# Redesigning a nanobody against a bacterial transcriptional regulator

An aspartate sits on one of this target's helices, its charged side chain flanked by leucine, methionine and threonine. The target is a transcriptional regulator from Pseudomonadota, possibly just one domain of it, and the binder is a 122-residue nanobody.

Target sequence: MKLEEAAKQLEALGNPTRLAIYRILIRHGKDGCPVGEIRKKLDIPASTLSHHIGKLVNAGLITQERDSRSLFCKADLTNMDTLMTFLARNCCAEESCFQIAS

Starting nanobody: QVQLAESGGGLVQAGGSLRLSCAASGRTDSISFWGWFRQAPGKERDFVAGILWFLGITYYADSVKGRFTITRDNYKNTLYLQMDSLKPEDTAVYYCKGELVTDDSPEPEDVWGQGTLVTVSS

Predicted complex (target, then binder):
């Protein structure tokens, strides 16, 4: 993962509405959540939700799929784990972490 | 610089059980996905099971669901594959794979172990 990509993902999550959308989707795990249910939970206009979903998709944080009757959003769980790894890797490489623990 | 070493392969009768181990060494904090693949003679490597490092979410190929269990021991930096109700079609070389997060690529860098042979006799 490149620094610029990680920064775009963090910027996309740095909005209260988009963070709320993401937290709804992460709770649904692999199954995802219908867009209509997200809209009801957040009580926001459909156009506003569509705008924010677009930003999350563009950053690679969520995906959309169409069921025969519904549009579903899912958190990209692999990408989130990659972002967390990117942020945490090389922790304490220039100092001893065991000194902190004792 | 992550190294993976598999062990635990062998010969087992159909219906039997086997546990594979994959020991990781080096900068293991770069692993985002850790998993098992297998390659039967004359076929491509196929996904078997995997786990996400931080989220702990497990994935299984349909052919092994309910029979195989992936686990990890973070203290030992070891990934396990418990294989129960083994069938002859499970015969393959099993490879441990780590997907590493790097600064150099938008895609993860792959690290593979040497493989361990599992033979299931009927």
């Amino acid at each position: 993962m490149k620094l610029e990509e990680a920064a775009k993902q963090l910027e996309a999550l740095g909005n209260p509405t988009r963070l709320a959308i993401y937290r709804i989707l992460i709770r649904h795990g692999k199954d995802g959540c219908p867009v209509g249910e997200i809209r009801k939970k957040l009580d926001i206009p459909a156009s506003t939700l569509s705008h924010h979903i677009g930003k999350l998709v563009n950053a690679g944080l969520i995906t959309q799929e169409r069921d025969s009757r519904s549009l579903f959003c899912k958190a990209d769980l692999t990408n989130m784990d990659t972002l967390m790894t990117f942020l945490a890797r090389n922790c304490c490489a220039e100092e001893s972490c065991f000194q902190i623990a004792s | 610089q992550v190294q993976l070493a598999e062990s635990g392969g062998g010969l087992v009768q159909a219906g039997g059980s086997l546990r594979l181990s994959c020991a990781a060494s080096g900068r293991t904090d770069s692993i985002s996905f850790w998993g098992w693949f297998r390659q039967a003679p004359g076929k491509e490597r196929d996904f078997v099971a995997g786990i996400l490092w931080f989220l702990g979410i497990t994935y299984y190929a349909d052919s092994v669901k309910g029979r195989f269990t992936i686990t990890r021991d973070n203290y030992k930096n070891t990934l396990y594959l418990q294989m129960d109700s083994l069938k002859p079609e499970d015969t393959a070389v099993y490879y441990c794979k780590g997907e590493l997060v790097t600064d150099d690529s938008p895609e993860p860098e792959d690290v593979w172990g040497q493989g361990t042979l599992v033979t299931v006799s009927s």

Every structure and binding change here is a computational prediction, not an observation. Numbering runs sequentially along each chain and follows no antibody scheme.

The aspartate is the target's D81. In the starting model, the nanobody's CDR2 loop offers it backbone hydrogen bonds and lays hydrophobic side chains along the helix. CDR1 and CDR3 converge on the target's R89, and CDR3 also reaches the target's N-terminus. Each trial modifies the parent, meaning the best design so far.

## Trial 1: E107G

Judged against the parent, E107G leaves predicted binding about the same. Neither glutamate nor glycine makes a steady target contact from this CDR3 position, which probably explains the tolerance. The binder's V101 loses touch with the target's R89, at no evident cost. The starting design remains the parent.

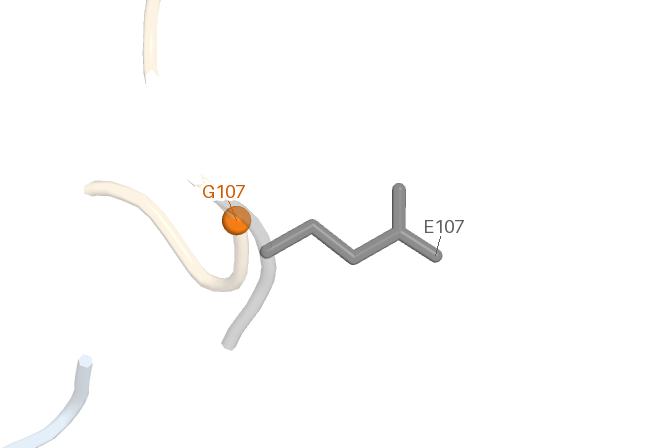
E107G, with no target residue near enough to draw; close-ups show the old side chain in gray, the new one in orange and target residues in blue. The close-ups each come from a single predicted structure, whose polar contacts are dashed; a bond that most other predictions lack is treated as absent in the text.

## Trial 2: S32F/F54S

The binder is altered by S32F/F54S, and its modelled grip loosens sharply. In the parent, S32 in CDR1 rests against the target's T85, while F54 in CDR2 covers the target's M84, T85 and A88. The variant cannot be placed reliably. A ring may crowd position 32, or serine may leave the helix uncovered at 54, but the effects cannot be separated. Both are dropped.

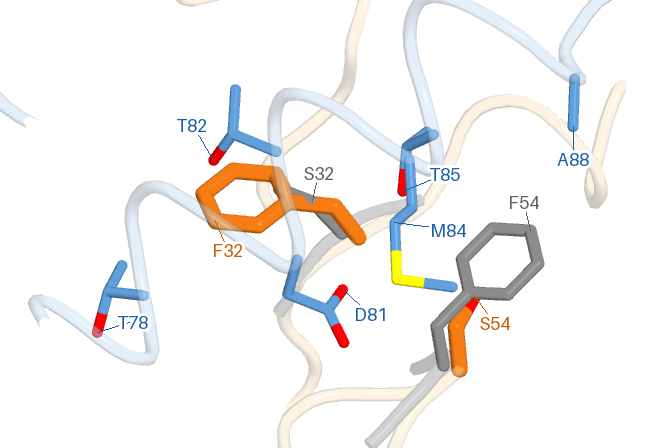
S32F/F54S laid onto the parent's pose, near target residues D81, M84, T85 and A88.

## Trial 3: L55F/Y59W

The L55F/Y59W variant shows a loss of predicted affinity. Both positions are in CDR2, where L55 lies against the target's L77 and D81, and Y59 against its K30. Each replacement is bulkier and might not fit, though the variant's binding position is too uncertain to tell. The parent stays.

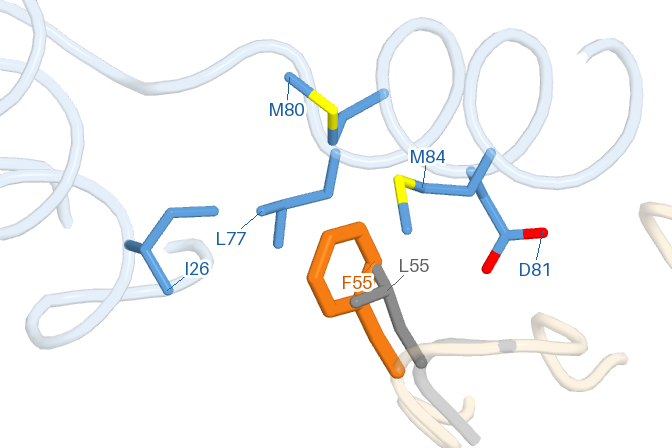
L55F beside target residues L77, M80, D81 and M84.

## Trial 4: I31D/D103E

Consider I31D/D103E: computed affinity falls far below the parent's. I31 in CDR1 only grazes the target's T85, whereas D103 in CDR3 forms a salt bridge with its R89. Glutamate keeps the charge but reaches farther, and aspartate at 31 adds a new charge near the helix. No dependable pose emerges to show which matters, and neither is kept.

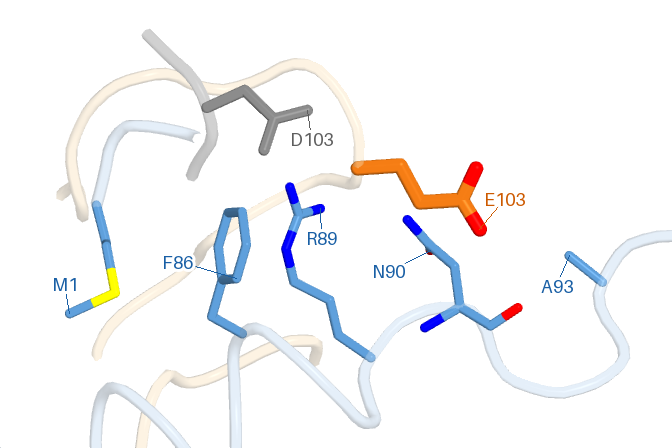
D103E laid onto the parent's pose, near target residues M1, F86, R89 and N90.

## Trial 5: L52G/D103L

After L52G/D103L, the binder is predicted to bind far more loosely. Glycine removes a CDR2 side chain that nestles against the target's L77, T78 and D81, and leucine removes the charge that pairs with its R89. Either loss could hurt, and the model settles on no clear arrangement. The pair is discarded.

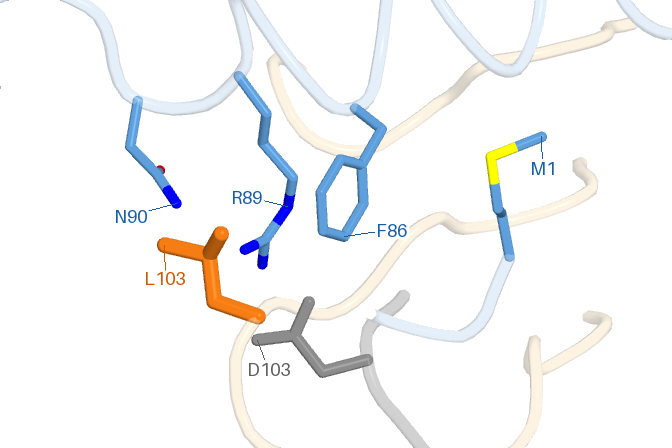
D103L near target residues M1, F86, R89 and N90.

## Trial 6: R27Q/F54M

Relative to the parent, R27Q/F54M improves predicted binding. In CDR1, R27 had hydrogen-bonded to the target's N90, which Q27 only brushes. M54 keeps the backbone hydrogen bond to the target's D81 and the contacts with M84 and T85, while trading A88 for closer packing against D81.

The neighbours adjust too. The binder's L55 reaches the target's M80 and M84, and the binder's S30 gains a hydrogen bond to R89, although W53 loses its backbone bond to D81. Flexible methionine may let CDR2 settle better, but this trial cannot divide the credit. The variant becomes the parent.

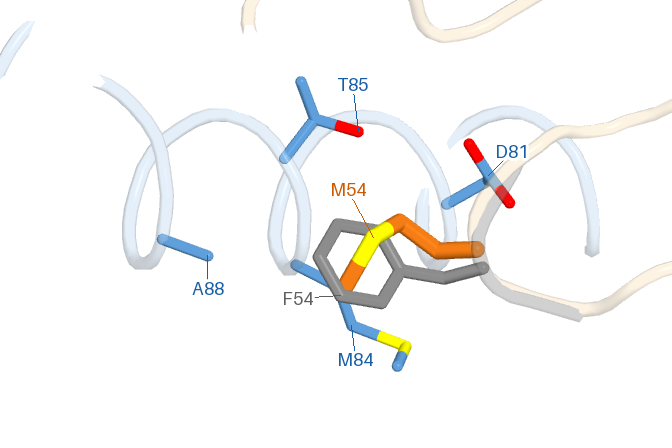
F54M against target residues D81, M84, T85 and A88.

## Trial 7: L52F/D104S

With L52F/D104S, the binder's predicted hold weakens. F52 still meets the target's T78 and D81 but loses L77, so a larger side chain does not buy more coverage. In CDR3, D104 only skims the target's M1 and K2, and S104 skims just K2. Poorer fit at 52 is plausible, as is the loss of a negative charge near that lysine. Neither substitution is kept.

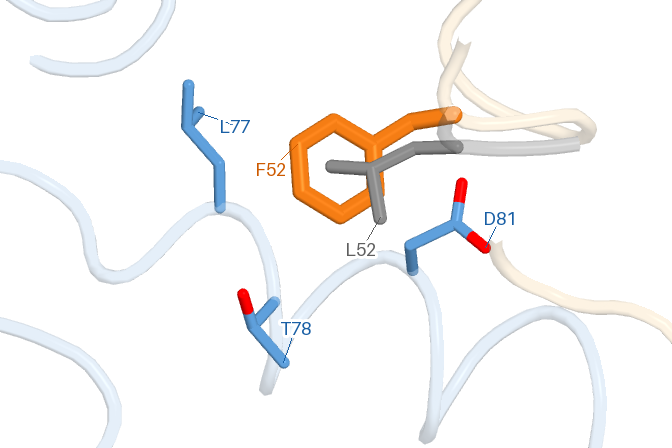
L52F beside target residues L77, T78 and D81.

## Trial 8: I57V/S105A

I57V/S105A yields a gain in predicted affinity. V57 in CDR2 touches the target's L77 just as isoleucine did. A105 in CDR3 keeps serine's bond to the target's M1, which joins backbone to backbone and needs no hydroxyl. Elsewhere, the binder's M54 loses contact with T85. These contacts do not explain the gain, and both substitutions pass into the new parent.

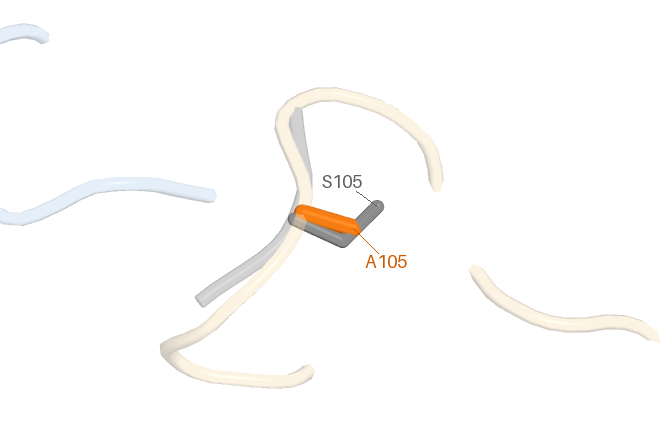
S105A, with no target residue close enough to draw.

## Trial 9: L52G

Take L52G alone: modelled affinity drops steeply. Leucine's contacts with the target's L77, T78 and D81 shrink to a faint touch on D81, and a hydrogen bond that the parent's S32 makes to D81 disappears. Glycine probably leaves a gap against the helix and may also loosen the loop. This loss could by itself account for trial 5. L52 stays.

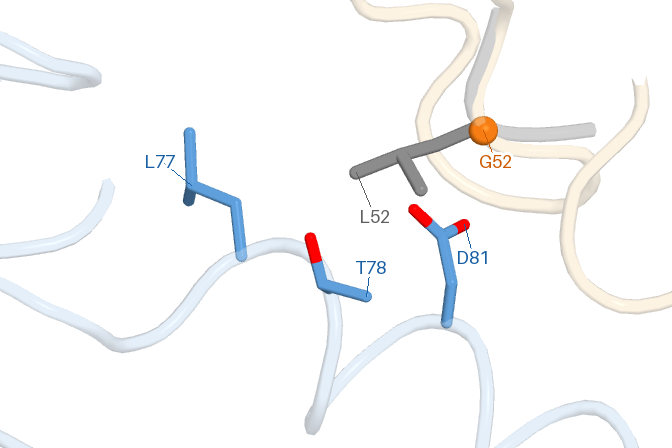
L52G facing target residues L77, T78 and D81.

## Trial 10: M54F

After M54F, which restores the original residue, the binder is expected to bind more loosely. Phenylalanine keeps methionine's contacts and adds the target's T85, and the binder's W53 regains its backbone bond to D81. However, the binder's L55 no longer packs against D81 or M84, and S32 loses its bond to D81.

The rigid ring seems to gain contact at its neighbours' expense. This single substitution favors methionine, suggesting that F54M contributed in trial 6, and the parent keeps M54.

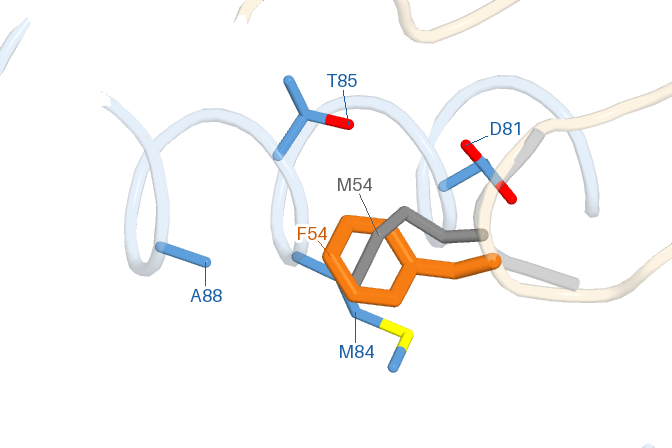
M54F against target residues D81, M84, T85 and A88.

## Trial 11: I31Y/L52T

Judged against the parent, I31Y/L52T greatly diminishes predicted binding. Y31 turns a glancing contact with the target's T85 into a backbone hydrogen bond. The rest of CDR1 shifts, with S32 exchanging the target's D81 for T82, and F33 meeting T78.

Meanwhile the shorter, more polar T52 retains T78 and D81 but misses L77. Glycine and phenylalanine lost L77 too, which hints that this contact matters, although Y31 may share the blame. The variant is set aside.

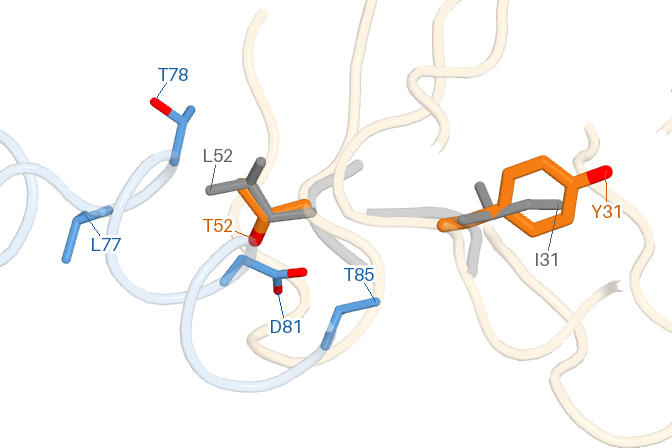
I31Y/L52T near target residues L77, T78, D81 and T85.

## Trial 12: W53M

The binder is altered by W53M, and its predicted grip tightens. In the parent, this CDR2 tryptophan hardly meets the target's D81, whereas M53 makes a backbone hydrogen bond to it. The binder's M54 recovers T85, while S32 loses its bond to D81 and L55 loses M84.

A slimmer side chain may let the loop sit more comfortably. The backbone bond is unlikely to be the whole explanation, since tryptophan also made it in lower-ranked designs. This variant is the new parent.

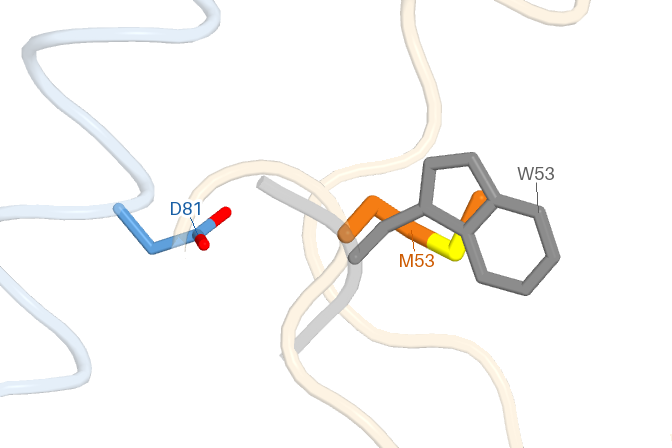
W53M beside the target's D81.

## Trial 13: A105E

The A105E variant roughly matches the parent in predicted affinity. Glutamate preserves the backbone pairing with the target's M1, as alanine and serine do, and its charge finds no steady partner. The parent keeps A105.

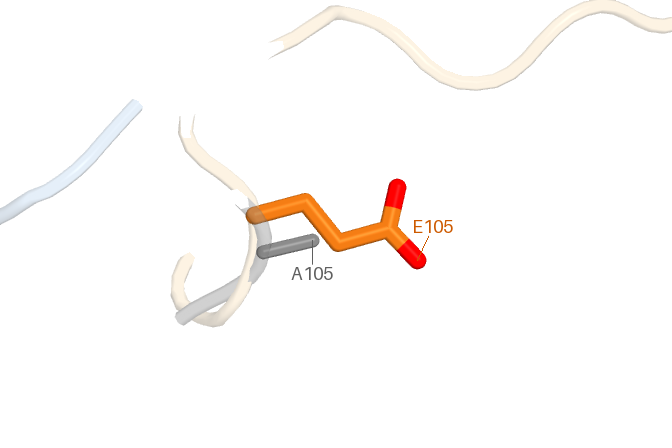
A105E, with no target residue near enough to show.

## Trial 14: L52F/L55Y

Consider L52F/L55Y: predicted affinity is greatly lowered. The parent's two leucines share the target's L77 and D81, with L52 also touching T78 and L55 touching M80. The variant has no trustworthy pose, so crowding by the rings is only an inference, though it agrees with trials 3 and 7. Both leucines stay.

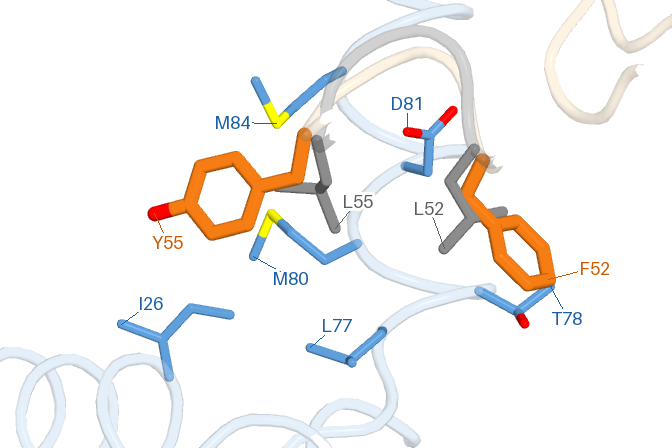
L52F/L55Y laid onto the parent's pose, near target residues L77, T78, M80, D81 and M84.

## Trial 15: D103L/A105F

After D103L/A105F, the binder is expected to bind far more loosely. L103 lies against the target's F86 and R89 but cannot form the salt bridge, and the binder's S30 loses its hydrogen bond to R89. F105 makes no steady contact, and the backbone bonds from both 105 and T102 to the target's M1 vanish. CDR3 appears to lose its hold at both sites, though neither substitution is isolated. The parent stands.

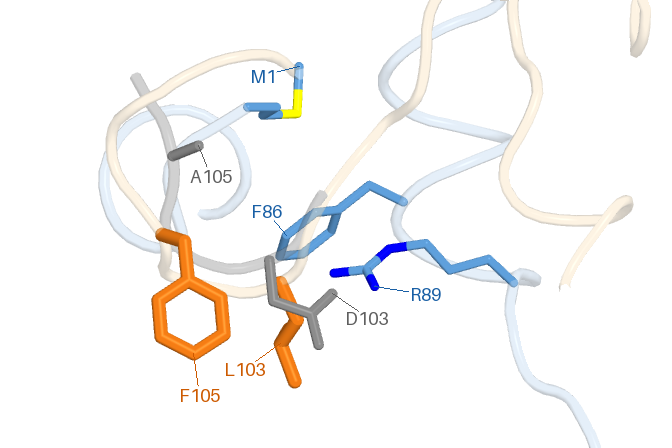
D103L/A105F near target residues M1, F86 and R89.

## Trial 16: D103P

Compared with the parent, D103P reduces predicted binding. Proline touches the target's R89 without pairing with its charge, and a new contact between the binder's L55 and the target's M84 does not compensate. The missing salt bridge is the simplest explanation, although proline also constrains the backbone. D103 is retained.

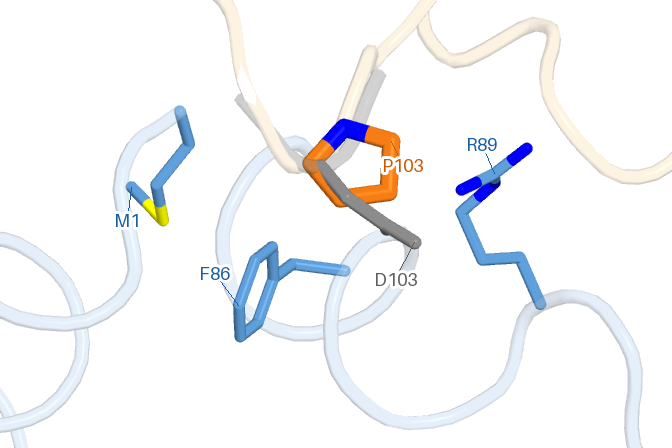
D103P near target residues M1, F86 and R89.

## The resulting design

The best design comes from trial 12 and carries R27Q/W53M/F54M/I57V/S105A. Its predicted binding is far better than the starting nanobody's, and its interface is modelled with confidence.

Final sequence: QVQLAESGGGLVQAGGSLRLSCAASGQTDSISFWGWFRQAPGKERDFVAGILMMLGVTYYADSVKGRFTITRDNYKNTLYLQMDSLKPEDTAVYYCKGELVTDDAPEPEDVWGQGTLVTVSS

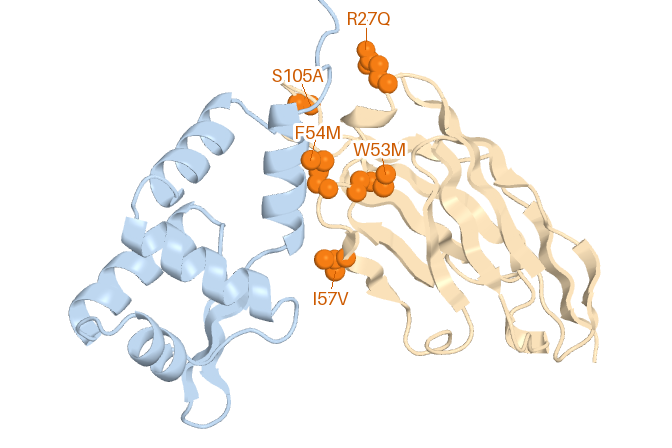
The final complex, with the target in pale blue, the binder in pale orange and side chains that differ from the start as orange spheres.

## What this target wants from a binder

Around the target's D81, the predictions favor a CDR2 that offers backbone hydrogen bonds from positions 53 to 55 and covers the helix with aliphatic side chains. Methionine outranks the original aromatic at both 53 and 54. Leucine suits 52 and 55, where it reaches the target's L77. Avoid glycine at 52, and be wary of threonine there or rings at either position, although these were only tried in pairs. Further along, the binder's V57 meets L77, while T58 and Y59 hold the target's K30.

At the target's R89, the predictions favor aspartate at binder position 103, with D29, S30 and V101 close around the arginine. Every variant replacing D103 ranks lower, even the paired one that keeps its charge. Variants with bulk or charge added at binder positions 31 or 32 also fare badly, though always alongside another substitution.

The target's M1 pairs with the backbone of the binder's T102 and position 105. Serine, alanine and glutamate at 105 all preserve that pairing, while the variant carrying phenylalanine loses it. Position 107 makes no steady contact and accepts glycine with little predicted change.